The target is 5'-methylthioadenosine/S-adenosylhomocysteine nucleosidase from Pseudomonadota: MSYRLSHVADKSVLFVMAASPEYGPHLQARIAPLMTGIGPVEAAIAVTAVLAGLDAADHLPDLVVSLGSAGSRTLEQTGVYQAISVSYRDMDASAFGFEKGCTPLLDLPAEVALPLRIPDIAEARLSTGANVVSGEAYGLIDADMVEMETFAVLRACQRFGVPLVSLRGISDGKEDVNHVDDWTEYLHVIDEKLADAVDRLCRAIEDGVIAL

The starting design is a 67-residue minibinder with two helices: MRGFSREVRILMFQQRLYNLYENIQEAARHLERRRRKGRDVEAVERELAEARRRFREALREFREFLQ

Predicted structure:
Amino acid sequence: MSYRLSHVADKSVLFVMAASPEYGPHLQARIAPLMTGIGPVEAAIAVTAVLAGLDAADHLPDLVVSLGSAGSRTLEQTGVYQAISVSYRDMDASAFGFEKGCTPLLDLPAEVALPLRIPDIAEARLSTGANVVSGEAYGLIDADMVEMETFAVLRACQRFGVPLVSLRGISDGKEDVNHVDDWTEYLHVIDEKLADAVDRLCRAIEDGVIAL
Amino acid sequence: MRGFSREVRILMFQQRLYNLYENIQEAARHLERRRRKGRDVEAVERELAEARRRFREALREFREFLQ
């Protein structure tokens, strides 16, 4: 898998993205992310494999950053948000008495906090799942925005003790997503805003506001 | 939960203990990397202590269940 670690001060950062349409010229000018493919299964496989290889070479990154688009009924379209928490909406073993969103016996809460904060980037709660959310399905979402990878990236990061930041630009949600064109319509704007968020993240690391 | 046999409940305790043990190992590896890089360790030392505490609690619960 092709990627390049970013070096910010004396820290290394692995950027992770699901799909090439999200990776436009503004991000291309700044980062060389690991491209995982779409969904939690592909994301978990790709990130775990790369982190395992980096660990064996004693080159684990100091930070992983999940970048991409997200859907929301309530957040501003094209706006970029940092996730303050992430949940896994597909995990439901409640028929056996386990709390929804909790992987049985894992000792991990349904909603997992992401504690790092980038100054001047709006905050939101994130729900990961293996589906495109549209229409009335948003009524089942207990979060501000939805996407398909971040919880899987988190779980891989936790296995290696690497912190995670997730930054998402709102591509859709006020209108239903019925075609790939609905998802991609604003990606060029989101690319530019995510690139600005990457600049802010790098400054926060350099200034010690984010302590790695 | 209601309806689980004693044998299934034993397996559930064992799986939870294994997962908690993995949390200890993850925190210990994180601590070692921070030490090698000369970075602040106070937060990850607390993380490791908490992981060990949760494992000891779960082990006590399992022992009580077996009695």

The binder's first helix lies across a site made mostly of loops. At one end, the target offers hydrophobic F96, F98, L105 and L106, followed by acidic D107. Its R159, F160 and G161 occupy the middle, and the far end has charged D10, K11, D58 and D62 around L60. All structures and binding outcomes here come from prediction, and none has been measured.

Each candidate makes one or two swaps in the working design, meaning the best binder so far.

## Candidate 1: M1->F and R54->K

Together, M1->F and R54->K leave predicted binding about the same. The binder's M1 only grazes target F96, whereas phenylalanine rests against F96, G97 and F98. On the second helix, lysine preserves the salt bridge to target D107. However, binder F4 and M12 lose their contacts with target F96 and F98, so the new ring may simply replace existing packing. Neither swap is kept.

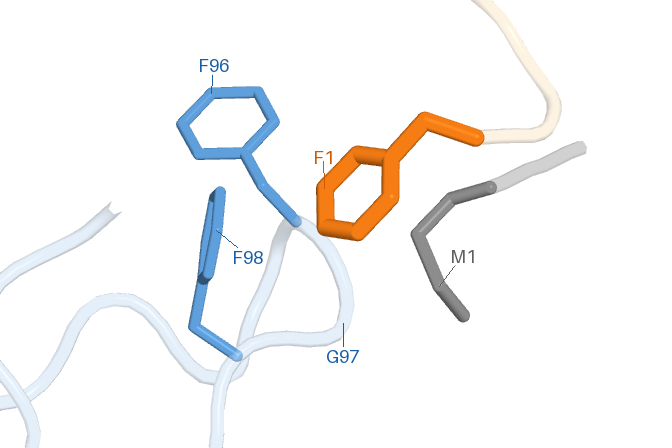
M1->F beside target F96, G97 and F98, with the old side chain gray, the new one orange and target residues blue. Throughout, dashed lines are the polar contacts of just the one model drawn; the text counts only contacts that most of the models share.

## Candidate 2: R16->N

R16->N, on the first helix, comes out behind in the prediction. Arginine forms a salt bridge with target D107, and with asparagine the binder cannot be placed reliably. The shorter, neutral side chain probably lacks the reach and charge this aspartate favors, and R16 stays.

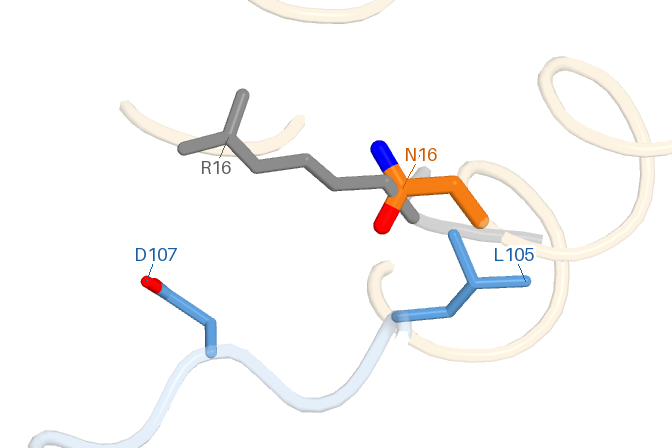
R16->N with target L105 and D107.

## Candidate 3: R33->F and R39->I

With R33->F and R39->I, the binder is predicted to bind far more weakly. Its R33 lies against target L60 and hydrogen-bonds to the backbone of F160 and G161. R39, in the loop between the binder's helices, bonds to the backbone of target D10 and pairs with D62. Neither hydrophobic replacement can make those polar interactions, a plausible cause, but the new complex is too uncertain to inspect and either swap could be responsible.

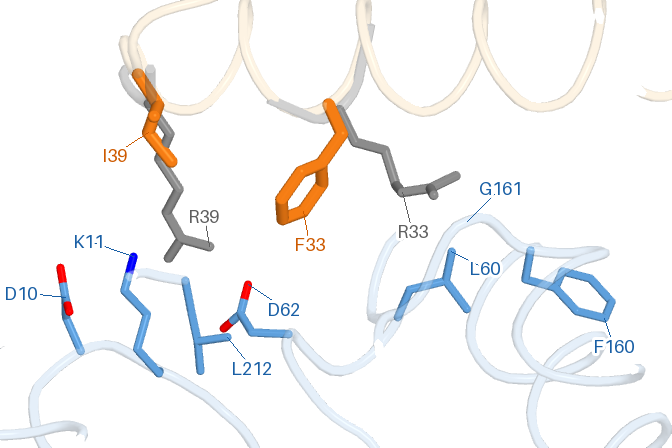
R33->F and R39->I among target D10, K11, L60, D62, F160 and G161.

## Candidate 4: E22->Y and H30->D

The pair E22->Y and H30->D falls far behind in the prediction. Both sit on the first helix, where E22 brushes target R159 and H30 leans on G161. No dependable binding arrangement emerges afterward. Aspartate may be unwelcome near the target's backbone oxygens, though the bulky tyrosine could also be the problem.

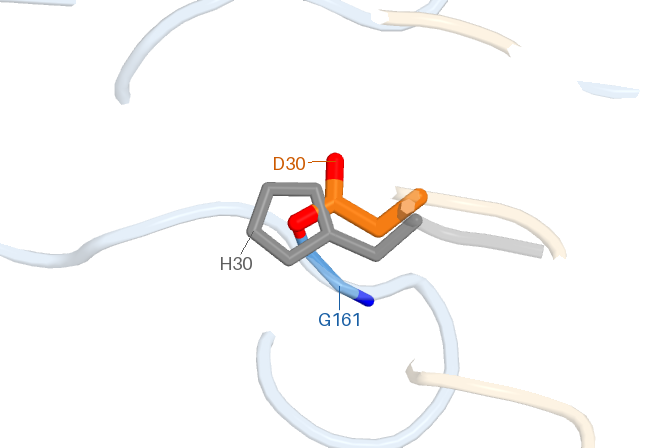
H30->D next to target G161.

## Candidate 5: M1->F

On its own, M1->F comes out about level in the prediction. The binder's first residue exchanges a faint touch on target F96 for contact with F98, while binder N19 loses contact with target L106. Again the ring brings no evident net gain, so the starting sequence remains the working design.

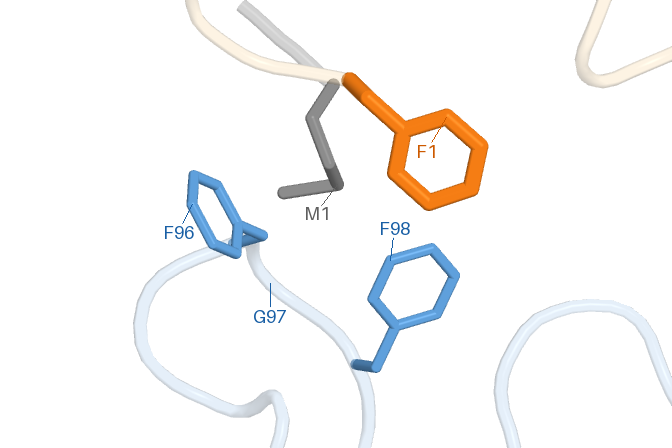
M1->F near target F96, G97 and F98.

## Candidate 6: K37->R

The K37->R candidate is predicted to bind more tightly. Lysine, at the end of the first helix, already forms a salt bridge with target D62. Arginine retains it and adds a hydrogen bond to the backbone of target L60. Its broad, charged tip can serve several partners at once, which likely outweighs the loss of binder N19's contact with target L106. This becomes the working design.

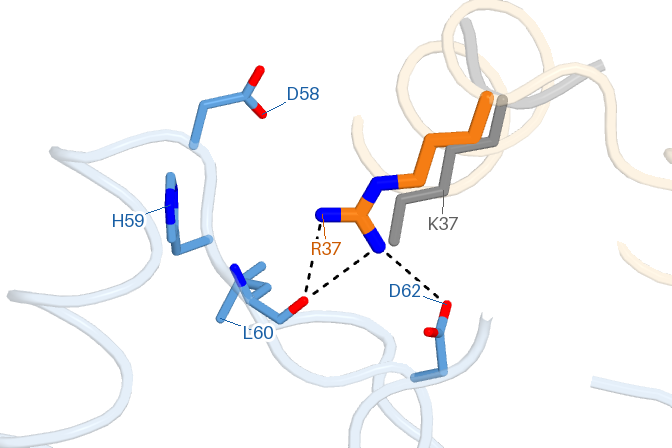
K37->R with target D58, H59, L60 and D62.

## Candidate 7: R2->Y

R2->Y makes little difference to predicted binding. In the binder's opening loop, arginine has no consistent partner, while tyrosine settles against target A95, F96 and G97. The added contact brings no benefit, for reasons the structure leaves unclear, and the swap is dropped.

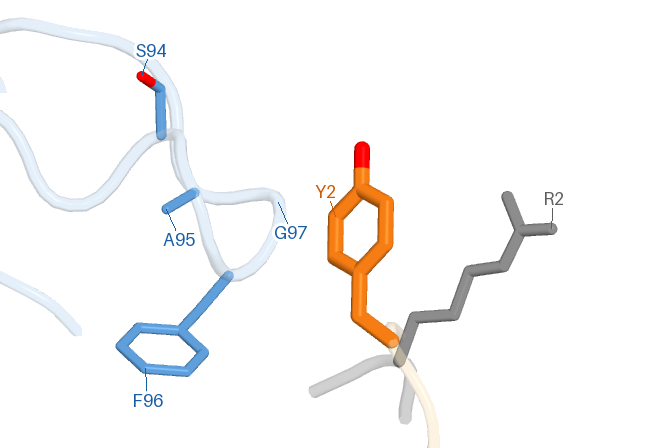
R2->Y alongside target S94, A95, F96 and G97.

## Candidate 8: F4->S and N23->Y

Combining F4->S with N23->Y puts the binder far behind in the prediction. F4, in the opening loop, normally meets target F96, while N23 on the first helix has no lasting target contact. The variant's placement is uncertain. Removing one aromatic ring could cost useful packing, and adding the other could cause crowding, but this pair cannot separate the two.

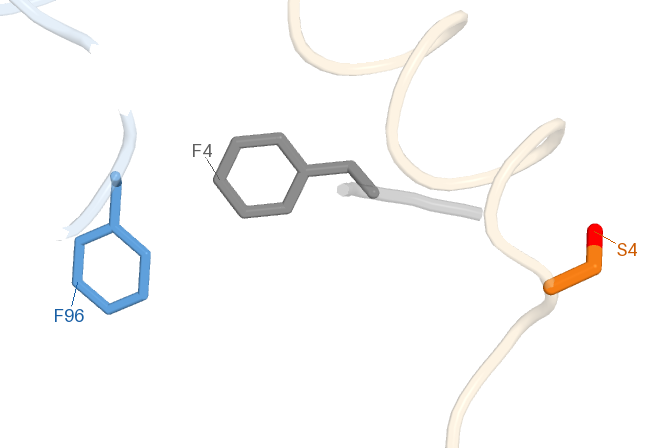
F4->S near target F96, with the variant overlaid on the earlier design's pose.

## Candidate 9: M12->Y and H30->K

A binder carrying M12->Y and H30->K is predicted to bind much more weakly. On the working design's first helix, M12 nestles against target F98 and L105, and H30 touches G161 and hydrogen-bonds to its backbone. These swaps alter separate parts of the interface, and there is no trustworthy complex to show which matters. Both are set aside.

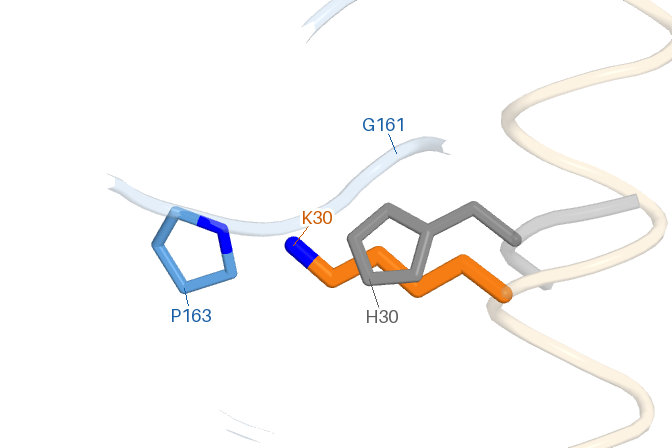
H30->K with target G161 and P163.

## Candidate 10: F4->Q

F4->Q comes out behind in the prediction. Phenylalanine sits against target F96, but glutamine finds no stable partner. This single swap suggests that the hydrophobic contact is useful, and that losing it contributes to the outcome of candidate 8. F4 stays.

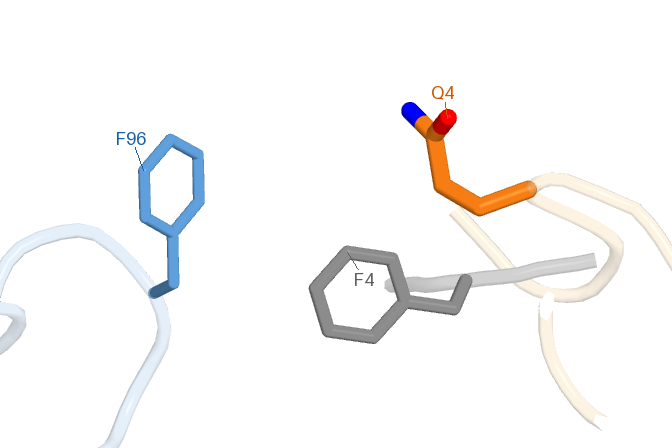
F4->Q beside target F96.

## Candidate 11: R36->N

After R36->N, the binder is predicted to bind more weakly. Arginine, late in the first helix, forms a salt bridge with target D58, while asparagine makes no sustained contact. Binder R33 and R39 also lose their hydrogen bonds to the backbone of target G161 and D10, respectively. R36 may therefore help position its neighbors, and it is retained.

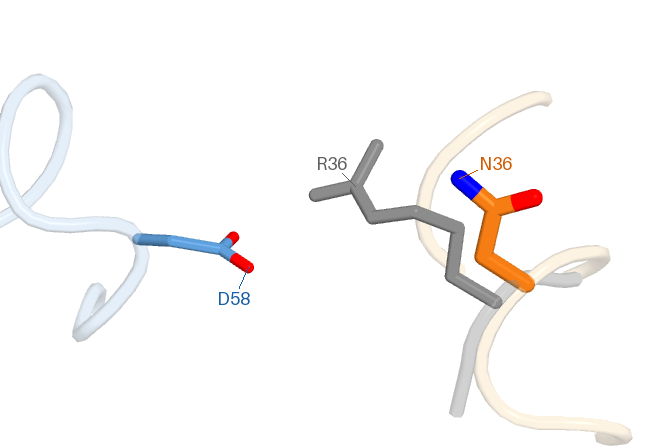
R36->N with target D58.

## Candidate 12: Q15->E and R56->A

Q15->E and R56->A roughly tie with the working design in the prediction. On the first helix, glutamate touches target L105 as the similarly shaped glutamine does. Position 56, on the second helix, has no regular target contact with either side chain. The interface appears to tolerate both swaps, but neither is carried forward.

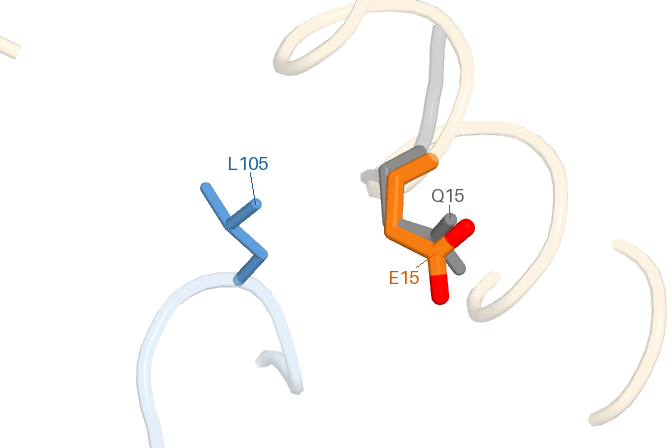
Q15->E next to target L105.

## Candidate 13: E26->I and R54->K

With E26->I and R54->K, the candidate comes out far ahead in the prediction. On the first helix, isoleucine gives up glutamate's salt bridge to target R159 but still lies against that residue. K54 keeps the salt bridge to target D107 and also presses against it, and binder N19 regains target L106.

Arginine has a hydrocarbon stem as well as a charge, and covering it may be worth more than an ion pair that competes with water. Candidates 1 and 5 suggest R54->K does little, which points toward I26, although E26->I is never tested alone. Both swaps join R37 in the working design.

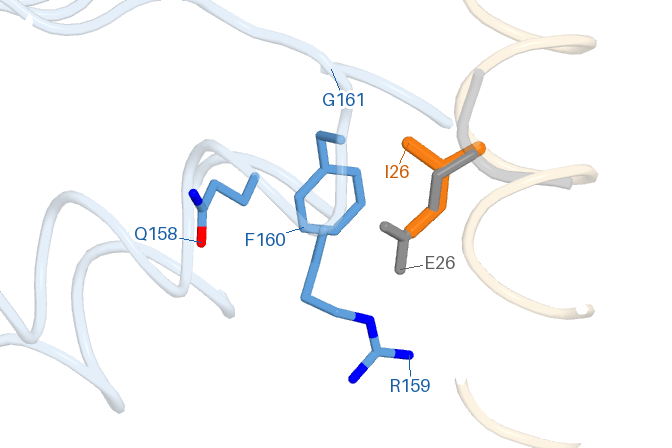
E26->I with target Q158, R159, F160 and G161.

## Candidate 14: R34->K and R39->E

The candidate with R34->K and R39->E is predicted to bind far more weakly. On the first helix, R34 only skims target L212, while lysine puts its positive charge near target K11. In the loop, E39 gains a salt bridge to K11, but loses arginine's bonds to D10 and D62 and sits close to negative D62. Binder H30 also loses its packing against target G161, and R37 its bond to L60. Repulsion from either swap could contribute, and neither is kept.

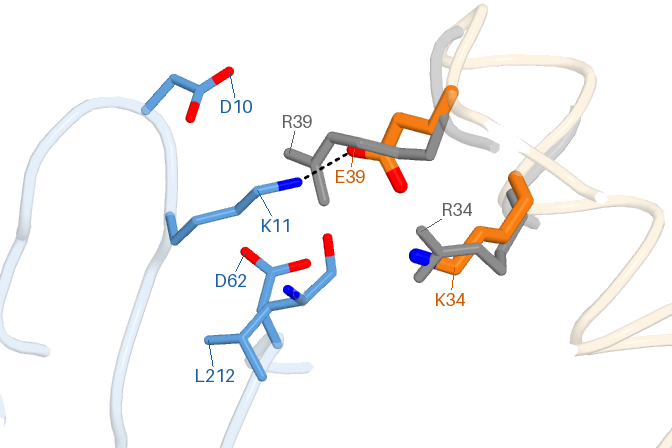
R39->E and R34->K among target D10, K11, D62 and L212.

## Candidate 15: H30->K and R39->Y

H30->K with R39->Y comes out ahead in the prediction. K30 stays against target G161 without histidine's backbone hydrogen bond. Y39 gives up arginine's bond to target D10 and salt bridge to D62, instead resting on K11 and D62 and hydrogen-bonding to D62. A neutral ring with a hydroxyl plausibly suits this spot between opposite charges, since it repels neither, but the gain belongs to the pair. Both enter the working design.

K30's presence here casts suspicion on M12->Y in candidate 9, though the surrounding sequence differs.

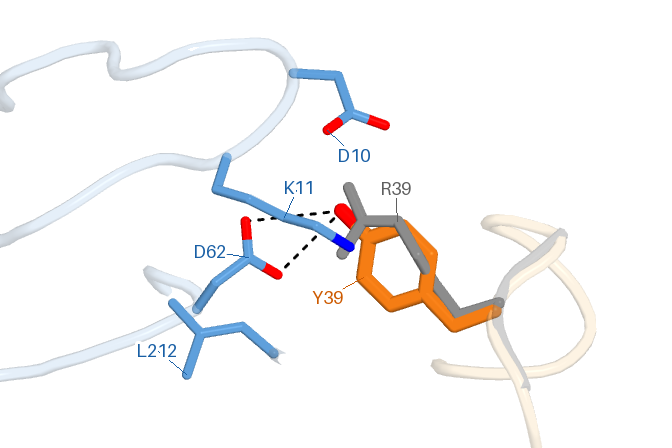
R39->Y with target D10, K11, D62 and L212.

## Candidate 16: M12->W and N19->L

Making M12->W and N19->L leaves the binder behind in the prediction. Tryptophan contacts target F98 and L105, as methionine does. Further along the first helix, leucine touches target L105 but loses asparagine's hydrogen bond to its backbone and the contact with L106. A new salt bridge between binder E22 and target R159 does not compensate. The missing hydrogen bond or the larger ring could be responsible, and both swaps are dropped.

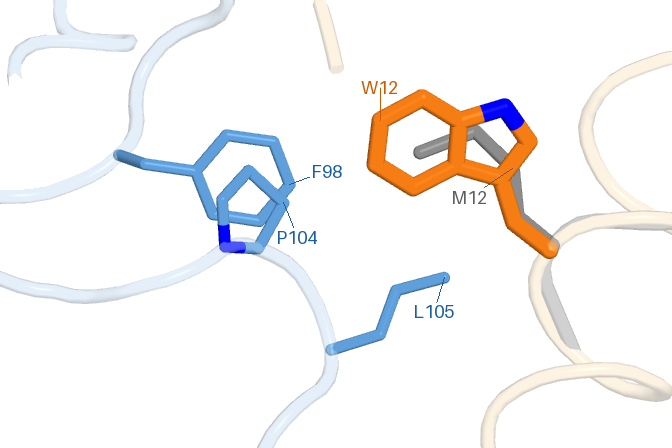
M12->W beside target F98, P104 and L105.

## What the target favors

The best design overall is candidate 15, which carries E26->I, H30->K, K37->R, R39->Y and R54->K. It has a confidently modelled interface and is predicted to bind far more tightly than the starting design.

Its sequence is: MRGFSREVRILMFQQRLYNLYENIQIAARKLERRRRRGYDVEAVERELAEARRKFREALREFREFLQ

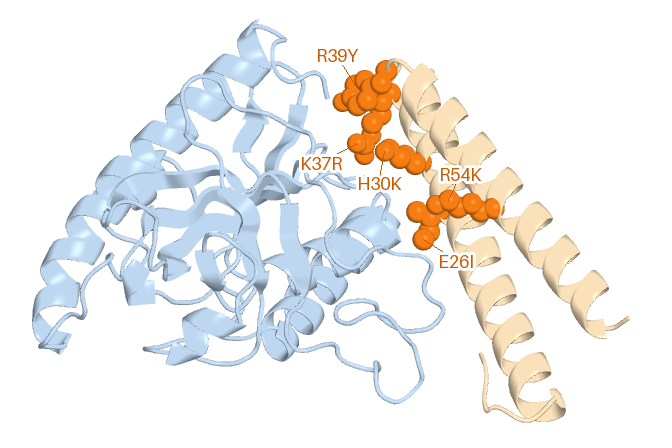
The whole final complex, with the target pale blue, the binder pale orange and side chains that differ from the start as orange spheres.

At the target's hydrophobic end, the predictions favor keeping binder F4 against F96, flexible M12 against F98 and L105, and N19 hydrogen-bonded to the backbone of L105. Extra aromatic rings at binder positions 1 and 2 bring no net gain. Near target D107, either arginine or lysine serves at binder position 54. Arginine is preferred to asparagine at 16, although its original salt bridge is not among the final contacts.

In the middle, the favored combination sets hydrophobic I26 against target R159 and K30 against target G161, with binder R33 bonding to the backbone of target F160. At the charged end, the predictions favor arginines at binder positions 36 and 37 to engage target D58 and D62, and, together with K30, a neutral, hydrogen-bonding tyrosine at 39 between target K11 and D62.

The clearest things to avoid are a polar replacement for F4 and short, neutral replacements for R16 or R36. With less certainty, since the swaps come in pairs, the predictions also disfavor aromatics at binder position 12, acids at 30 or 39, and purely hydrophobic side chains at 19, 33 or 39, where the binder makes hydrogen bonds to the target.